# Designing a minibinder for a bacterial LLM class flavin-dependent oxidoreductase

Target oxidoreductase: MRIGLNFLPTLGPDEVPAAEYYADCLHLCGAADRLGFSHVKAVEHYFHPWGGYSPDPIALLSAVAARTTRVRLVTGACVPAFSHPVKLAASLALLDNLSGGRLDAGFGRAFLPTEFHAFEVPMDQS

Starting binder: GKKVKVKLKDDDDESFKKAIEELVKELKDGEVAELELPDGIKLVIVIVKDDDDVDVEITIGAN

This is the structural model for those sequences.
Amino acid sequence: MRIGLNFLPTLGPDEVPAAEYYADCLHLCGAADRLGFSHVKAVEHYFHPWGGYSPDPIALLSAVAARTTRVRLVTGACVPAFSHPVKLAASLALLDNLSGGRLDAGFGRAFLPTEFHAFEVPMDQS
Amino acid sequence: GKKVKVKLKDDDDESFKKAIEELVKELKDGEVAELELPDGIKLVIVIVKDDDDVDVEITIGAN
Repeated sequence: MRIGLNFLPTLGPDEVPAAEYYADCLHLCGAADRLGFSHVKAVEHYFHPWGGYSPDPIALLSAVAARTTRVRLVTGACVPAFSHPVKLAASLALLDNLSGGRLDAGFGRAFLPTEFHAFEVPMDQS
Repeated sequence: GKKVKVKLKDDDDESFKKAIEELVKELKDGEVAELELPDGIKLVIVIVKDDDDVDVEITIGAN
């Protein structure tokens, strides 16, 4: 039996303050690691209600890495269209080293029009 | 899919593990459960059964 923990938040400030949400997530990641879960996965989204509490999966997973020893850390997925490739590669390498090699880097295309507009990226380049 | 709602009374690892194991026994492939932790955070749990394999996907902060 394989158990995975996913950060795909559809909550926002009207439901829970951000700091409480992140504290609860990190507490649960500790339990997941002790219980032998296979992975923790984080999305890259910027606006509520579709993942607005997970705008930087690398930042969130870096905090998870510091509090865990066994679970794999999965970007599911980073969106390369919204960052410079050198910065993205450097951040992923840092997370991989912080975690002791537990990173599984996943990459995907953006699909939300609001994110394309906010980053000024044409949808045909993604 | 069937949606089952469970509220967990204790915040320890064994209680969490036991709740997951009970949901795996109760739910069929592709069925969904909601598990509420004692602090009020809600988890959405999806069970995937394929031949001999059972995968459990737990989502934090879903509605």

Every structure and every change in binding described here is a computational prediction, not a measurement.

## Phe16Asn and Ile41Val

Problem: With the starting binder as the reference, what do Phe16Asn in its helix and Ile41Val in strand 3 do?

Solution: Predicted affinity is lower. Phe16 rests against target Leu28, Leu35 and Phe37, whereas Asn16 reaches only Leu35, and Val41 loses touch with target Asp24. A polar amide probably suits this greasy patch poorly, though either substitution could be responsible.

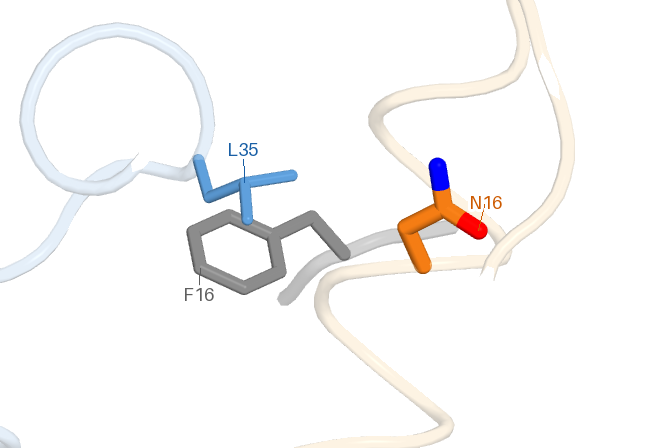
Phe16Asn near target Leu35, with the old binder overlaid on the new pose, the old side chain gray, the new orange and the target residue blue. Here and below, any dashes link polar atoms that lie close in one sampled model; only those that persist from model to model count as bonds in the text.

## Lys17Arg and Gly61Leu

Problem: What happens with Lys17Arg in the helix and Gly61Leu in strand 4?

Solution: The mutant has lower predicted affinity. Arg17 adds a hydrogen bond to the backbone of target Leu35, but Leu61 loses glycine's backbone bonds to target Thr10 and Leu11, and the binder shifts. The lost pairing may outweigh the gain.

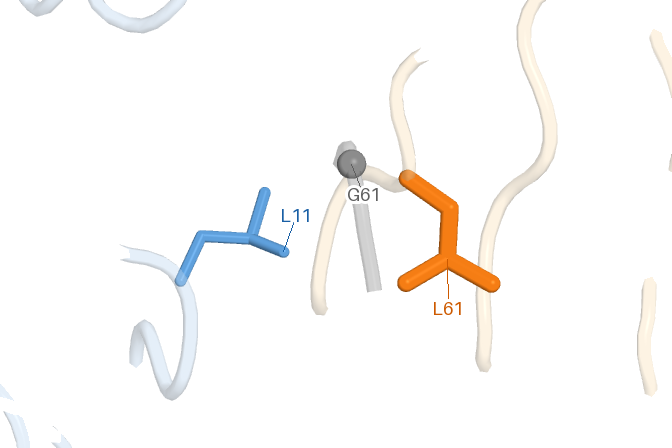
Gly61Leu near target Leu11, with the old binder overlaid on the new pose.

## Ile20Ser and Gly61Thr

Problem: How does helical Ile20Ser fare alongside Gly61Thr?

Solution: Predicted affinity is far lower. In the reference, Ile20 grazes target Ile3 and Gly61 pairs with target Thr10 and Leu11. The mutant cannot be placed reliably, so its contacts offer no explanation.

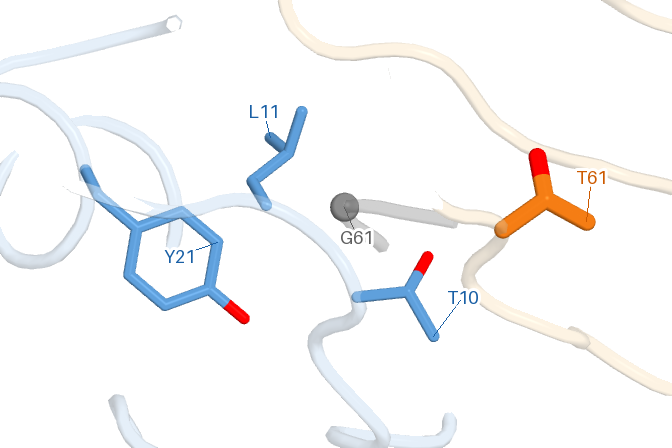
Gly61Thr overlaid on the earlier pose, with target Thr10, Leu11 and Tyr21.

## Phe16Gln, Val54Leu and Ile58Ala

Problem: What if Phe16Gln joins Val54Leu and Ile58Ala in strand 4?

Solution: Computed affinity is lower. Gln16 keeps only target Leu35, Leu54 loses backbone pairing with target Arg2, and Ala58 gives up isoleucine's packing against target Ile3, Leu5 and Phe37. The binder shifts, plausibly for want of hydrophobic anchors.

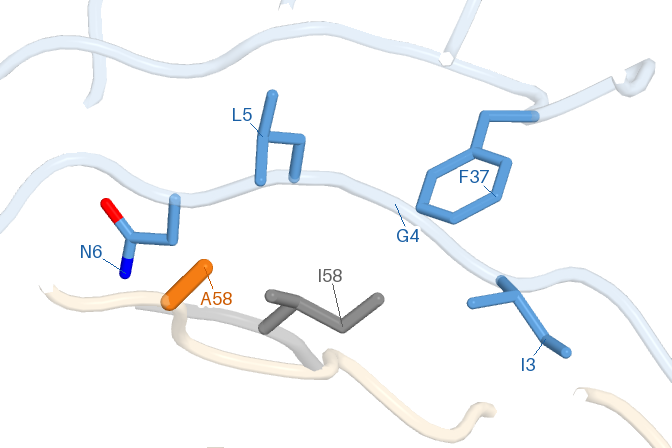
Ile58Ala with target Ile3, Gly4, Leu5, Asn6 and Phe37.

## Leu43Ala and Asn63Gln

Problem: What follows from Leu43Ala in strand 3 and Asn63Gln at the binder's tail?

Solution: Predicted affinity is higher, making this the reference. The longer Gln63 keeps a backbone hydrogen bond to target Thr10 and also reaches target Leu11 and Glu15, while Ala43 sacrifices only a glancing contact with target Leu28. Elsewhere, binder Asp11 gains a hydrogen bond to target His27. These additions may together explain the improvement.

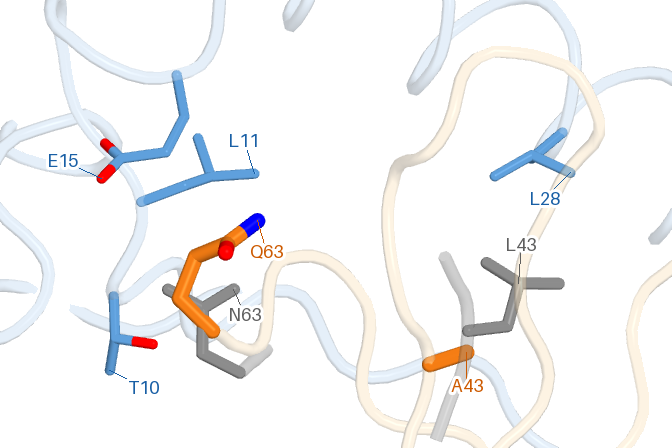
Asn63Gln and Leu43Ala with target Thr10, Leu11, Glu15 and Leu28.

## Lys17Glu and Asp55Glu

Problem: What do Lys17Glu in the helix and Asp55Glu in strand 4 bring?

Solution: Predicted affinity is essentially unchanged, and the reference stays. Glu17 leans on target Leu35 as lysine does, suggesting that this contact needs no positive charge. Glu55 turns a marginal contact with target Arg2 into a salt bridge, without net benefit to the mutant.

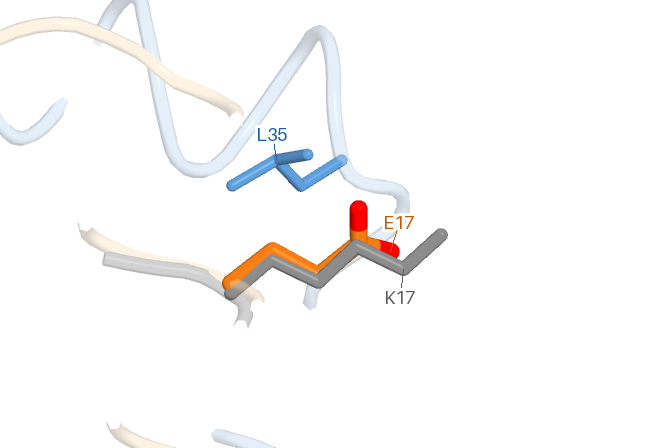
Lys17Glu beside target Leu35.

## Val24Pro and Ile41Arg

Problem: How does the binder respond to helical Val24Pro with Ile41Arg?

Solution: Modelled affinity is much lower, and no dependable pose emerges. In the reference, Val24 touches target Met1, and Ile41 meets target Leu11, Tyr21 and Asp24. Proline may disrupt the helix, or arginine may fit this partly nonpolar site badly.

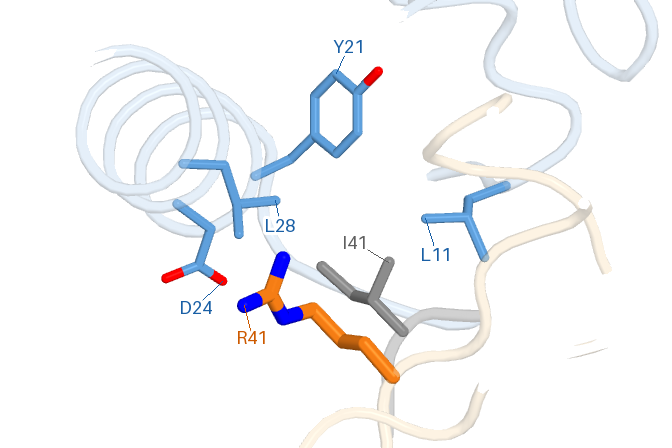
Ile41Arg with target Leu11, Tyr21, Asp24 and Leu28.

## Lys17Arg and Glu57Lys

Problem: What about Lys17Arg with Glu57Lys in strand 4?

Solution: This pair gives far lower predicted affinity. Glu57 hydrogen-bonds to target Asn6 and forms a salt bridge with target Lys41; Lys57 loses both bonds, and the binder shifts. Charge reversal is a plausible cause, but Arg17, despite added contacts with target Leu35 and Phe37, has now appeared in two shifted mutants.

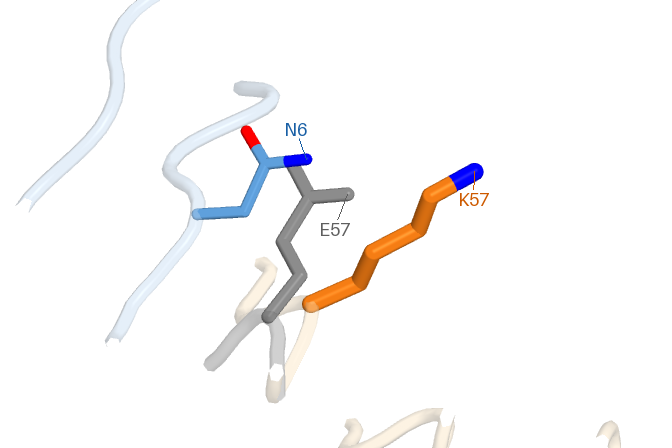
Glu57Lys near target Asn6, with the old binder overlaid on the new pose.

## Asp13Leu and Lys17Asn

Problem: Where do Asp13Leu and Lys17Asn, both in the helix, lead?

Solution: They lead to much lower predicted affinity. Leu13 still touches target Ala31 but loses aspartate's contact with target Leu35 and its salt bridge to target Arg34. Asn17 retains target Leu35, so the missing charge pair is the likelier explanation.

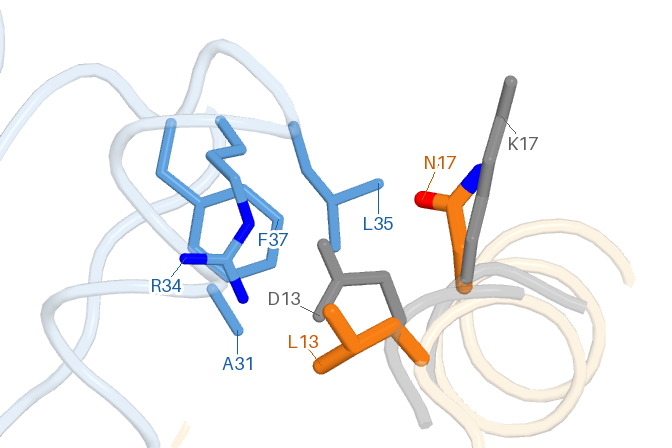
Asp13Leu and Lys17Asn with target Ala31, Arg34, Leu35 and Phe37.

## Asp39Asn and Ile45Leu

Problem: What is the effect of Asp39Asn in a loop and Ile45Leu in strand 3?

Solution: Computed affinity is higher, and both substitutions enter the reference. Asp39 sits near another negative charge, target Asp24, whereas neutral Asn39 hydrogen-bonds to it. Relief of repulsion probably helps. Position 45 makes no lasting target contact either way, though it could act indirectly.

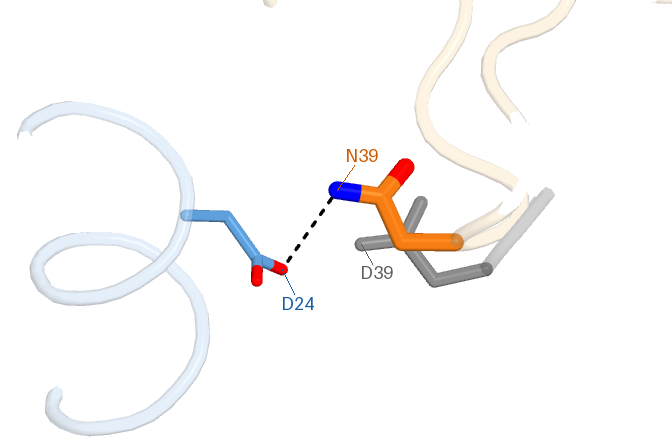
Asp39Asn beside target Asp24.

## Phe16Leu, Ile41Met and Gly61Ile

Problem: How do Phe16Leu, Ile41Met and Gly61Ile fare together?

Solution: With higher predicted affinity, this mutant becomes the reference. Leu16 trades target Leu28 and Phe37 for Leu35 while staying hydrophobic. Flexible Met41 keeps target Tyr21 and Asp24 and exchanges Leu11 for Cys25. Ile61 retains backbone pairing with target Thr10, though not Leu11, so glycine is not essential here. Binder Ile20 and Ile58 also gain nonpolar contacts, suggesting a better overall fit.

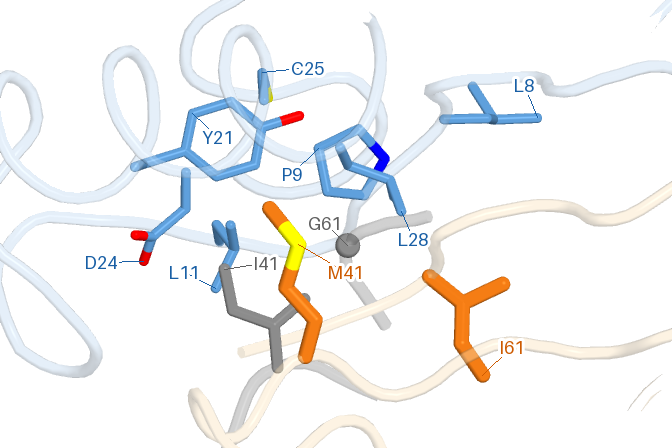
Ile41Met and Gly61Ile with target residues including Leu11, Tyr21, Asp24 and Cys25.

## Asp13Gln, Asp55Asn and Glu57Ala

Problem: What happens when Asp13Gln, Asp55Asn and Glu57Ala neutralize three binder acids?

Solution: Predicted affinity is far lower, with no trustworthy pose. In the reference, Asp13 pairs with target Arg34, Asp55 brushes target Arg2, and Glu57 hydrogen-bonds to target His39. These acids may collectively help orient the binder.

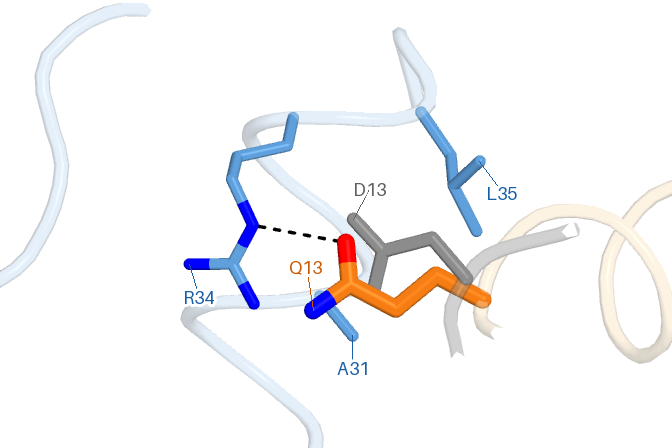
Asp13Gln with target Ala31, Arg34 and Leu35.

## Met41Val and Gln63Met

Problem: What comes of Met41Val in strand 3 with Gln63Met at the tail?

Solution: Modelled affinity is lower. Val41 keeps only target Asp24. Met63 takes over the packing against target Tyr21 and Cys25, but loses glutamine's contacts with target Leu11 and Val16 and its hydrogen bond to target Asp24. Relocating methionine apparently fails to compensate.

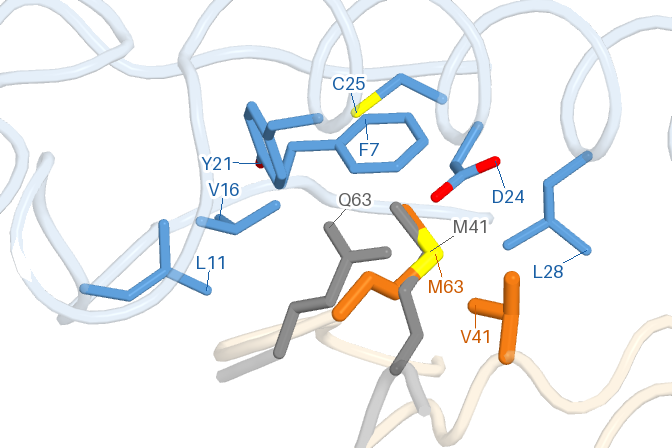
Gln63Met and Met41Val with target residues including Leu11, Val16, Tyr21, Asp24 and Cys25.

## Glu57Leu and Ala62Ile

Problem: How does strand 4 take Glu57Leu and Ala62Ile?

Solution: Much lower affinity is predicted. Leu57 loses glutamate's contact with target Gly4 and its hydrogen bond to target His39, while position 62 only skims the target before and after. This suggests that position 57 needs its polar group.

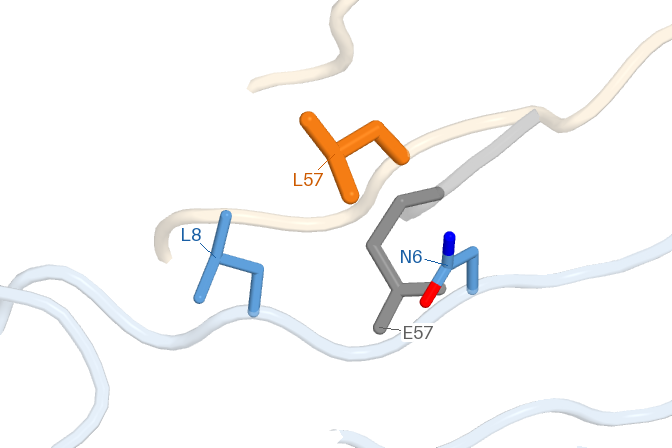
Glu57Leu near target Asn6 and Leu8, with the old binder overlaid on the new pose.

## Leu16Arg and Ile58Tyr

Problem: What should we expect from Leu16Arg and Ile58Tyr?

Solution: Computed affinity is far lower, and the binder's placement is uncertain. In the reference, Leu16 meets target Leu35 and Ile58 nestles against target Ile3, Leu5 and Phe37. A charge or a bulky phenol probably fits these nonpolar surfaces poorly.

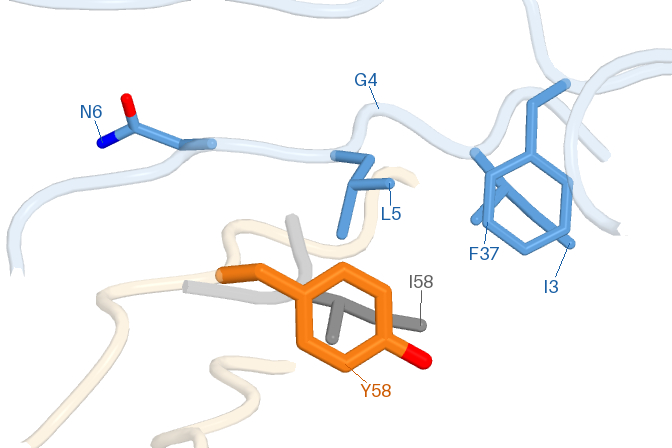
Ile58Tyr overlaid on the earlier pose, with target Ile3, Gly4, Leu5, Asn6 and Phe37.

## Asp11Tyr and Ile58Leu

Problem: What do Asp11Tyr in a loop and Ile58Leu in strand 4 produce?

Solution: The mutant's predicted affinity is much lower. Tyr11 trades a hydrogen bond to target His27 for contact with target Leu28. Leu58 preserves its backbone pairing and contact with target Leu5, but loses target Ile3 and Phe37. Isoleucine's branching may matter, although the two substitutions cannot be separated.

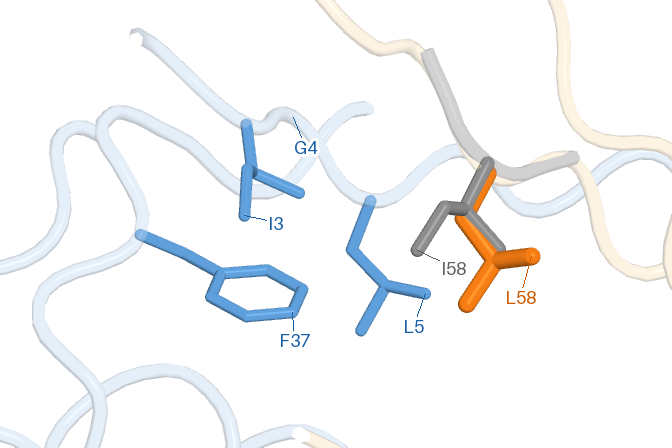
Ile58Leu with target Ile3, Gly4, Leu5 and Phe37.

## What this target wants

The best design carries Phe16Leu, Asp39Asn, Ile41Met, Leu43Ala, Ile45Leu, Gly61Ile and Asn63Gln, and its predicted affinity is far higher than the starting binder's.

Final binder: GKKVKVKLKDDDDESLKKAIEELVKELKDGEVAELELPNGMKAVLVIVKDDDDVDVEITIIAQ

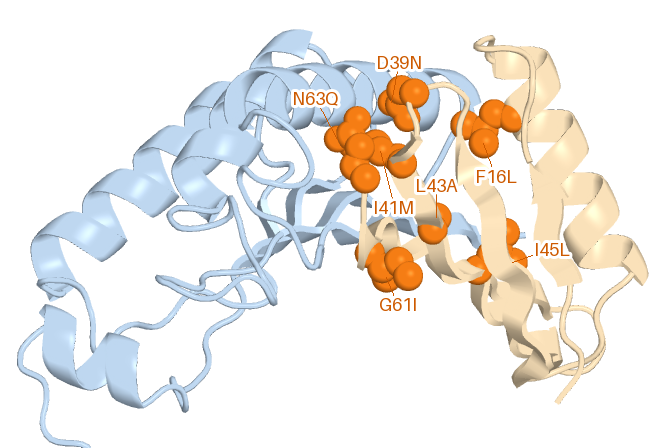
The final complex, with the target pale blue, the binder pale orange and side chains that differ from the start as orange spheres.

Every mutant combines substitutions, so individual preferences are inferences. The predictions favor a binder whose strand 4 pairs with the target backbone from Arg2 to Thr10. Binder Val54, Val56, Ile58 and Ile60 supply branched hydrophobic side chains along it, and mutants with alanine, tyrosine or leucine at 58 all fare worse.

Around this strand, they favor a hydrophobic residue at binder position 16 near target Leu35, methionine or isoleucine at 41 against target Tyr21, and neutral amides at 39 and 63 near target Asp24. They also favor keeping binder Asp13 for target Arg34, Glu57 for target His39 or Lys41, and possibly Asp11 for target His27.

The predictions argue against removing those acids, placing a negative charge beside target Asp24, or giving the binder a polar residue at 16, valine or arginine at 41, or proline at 24.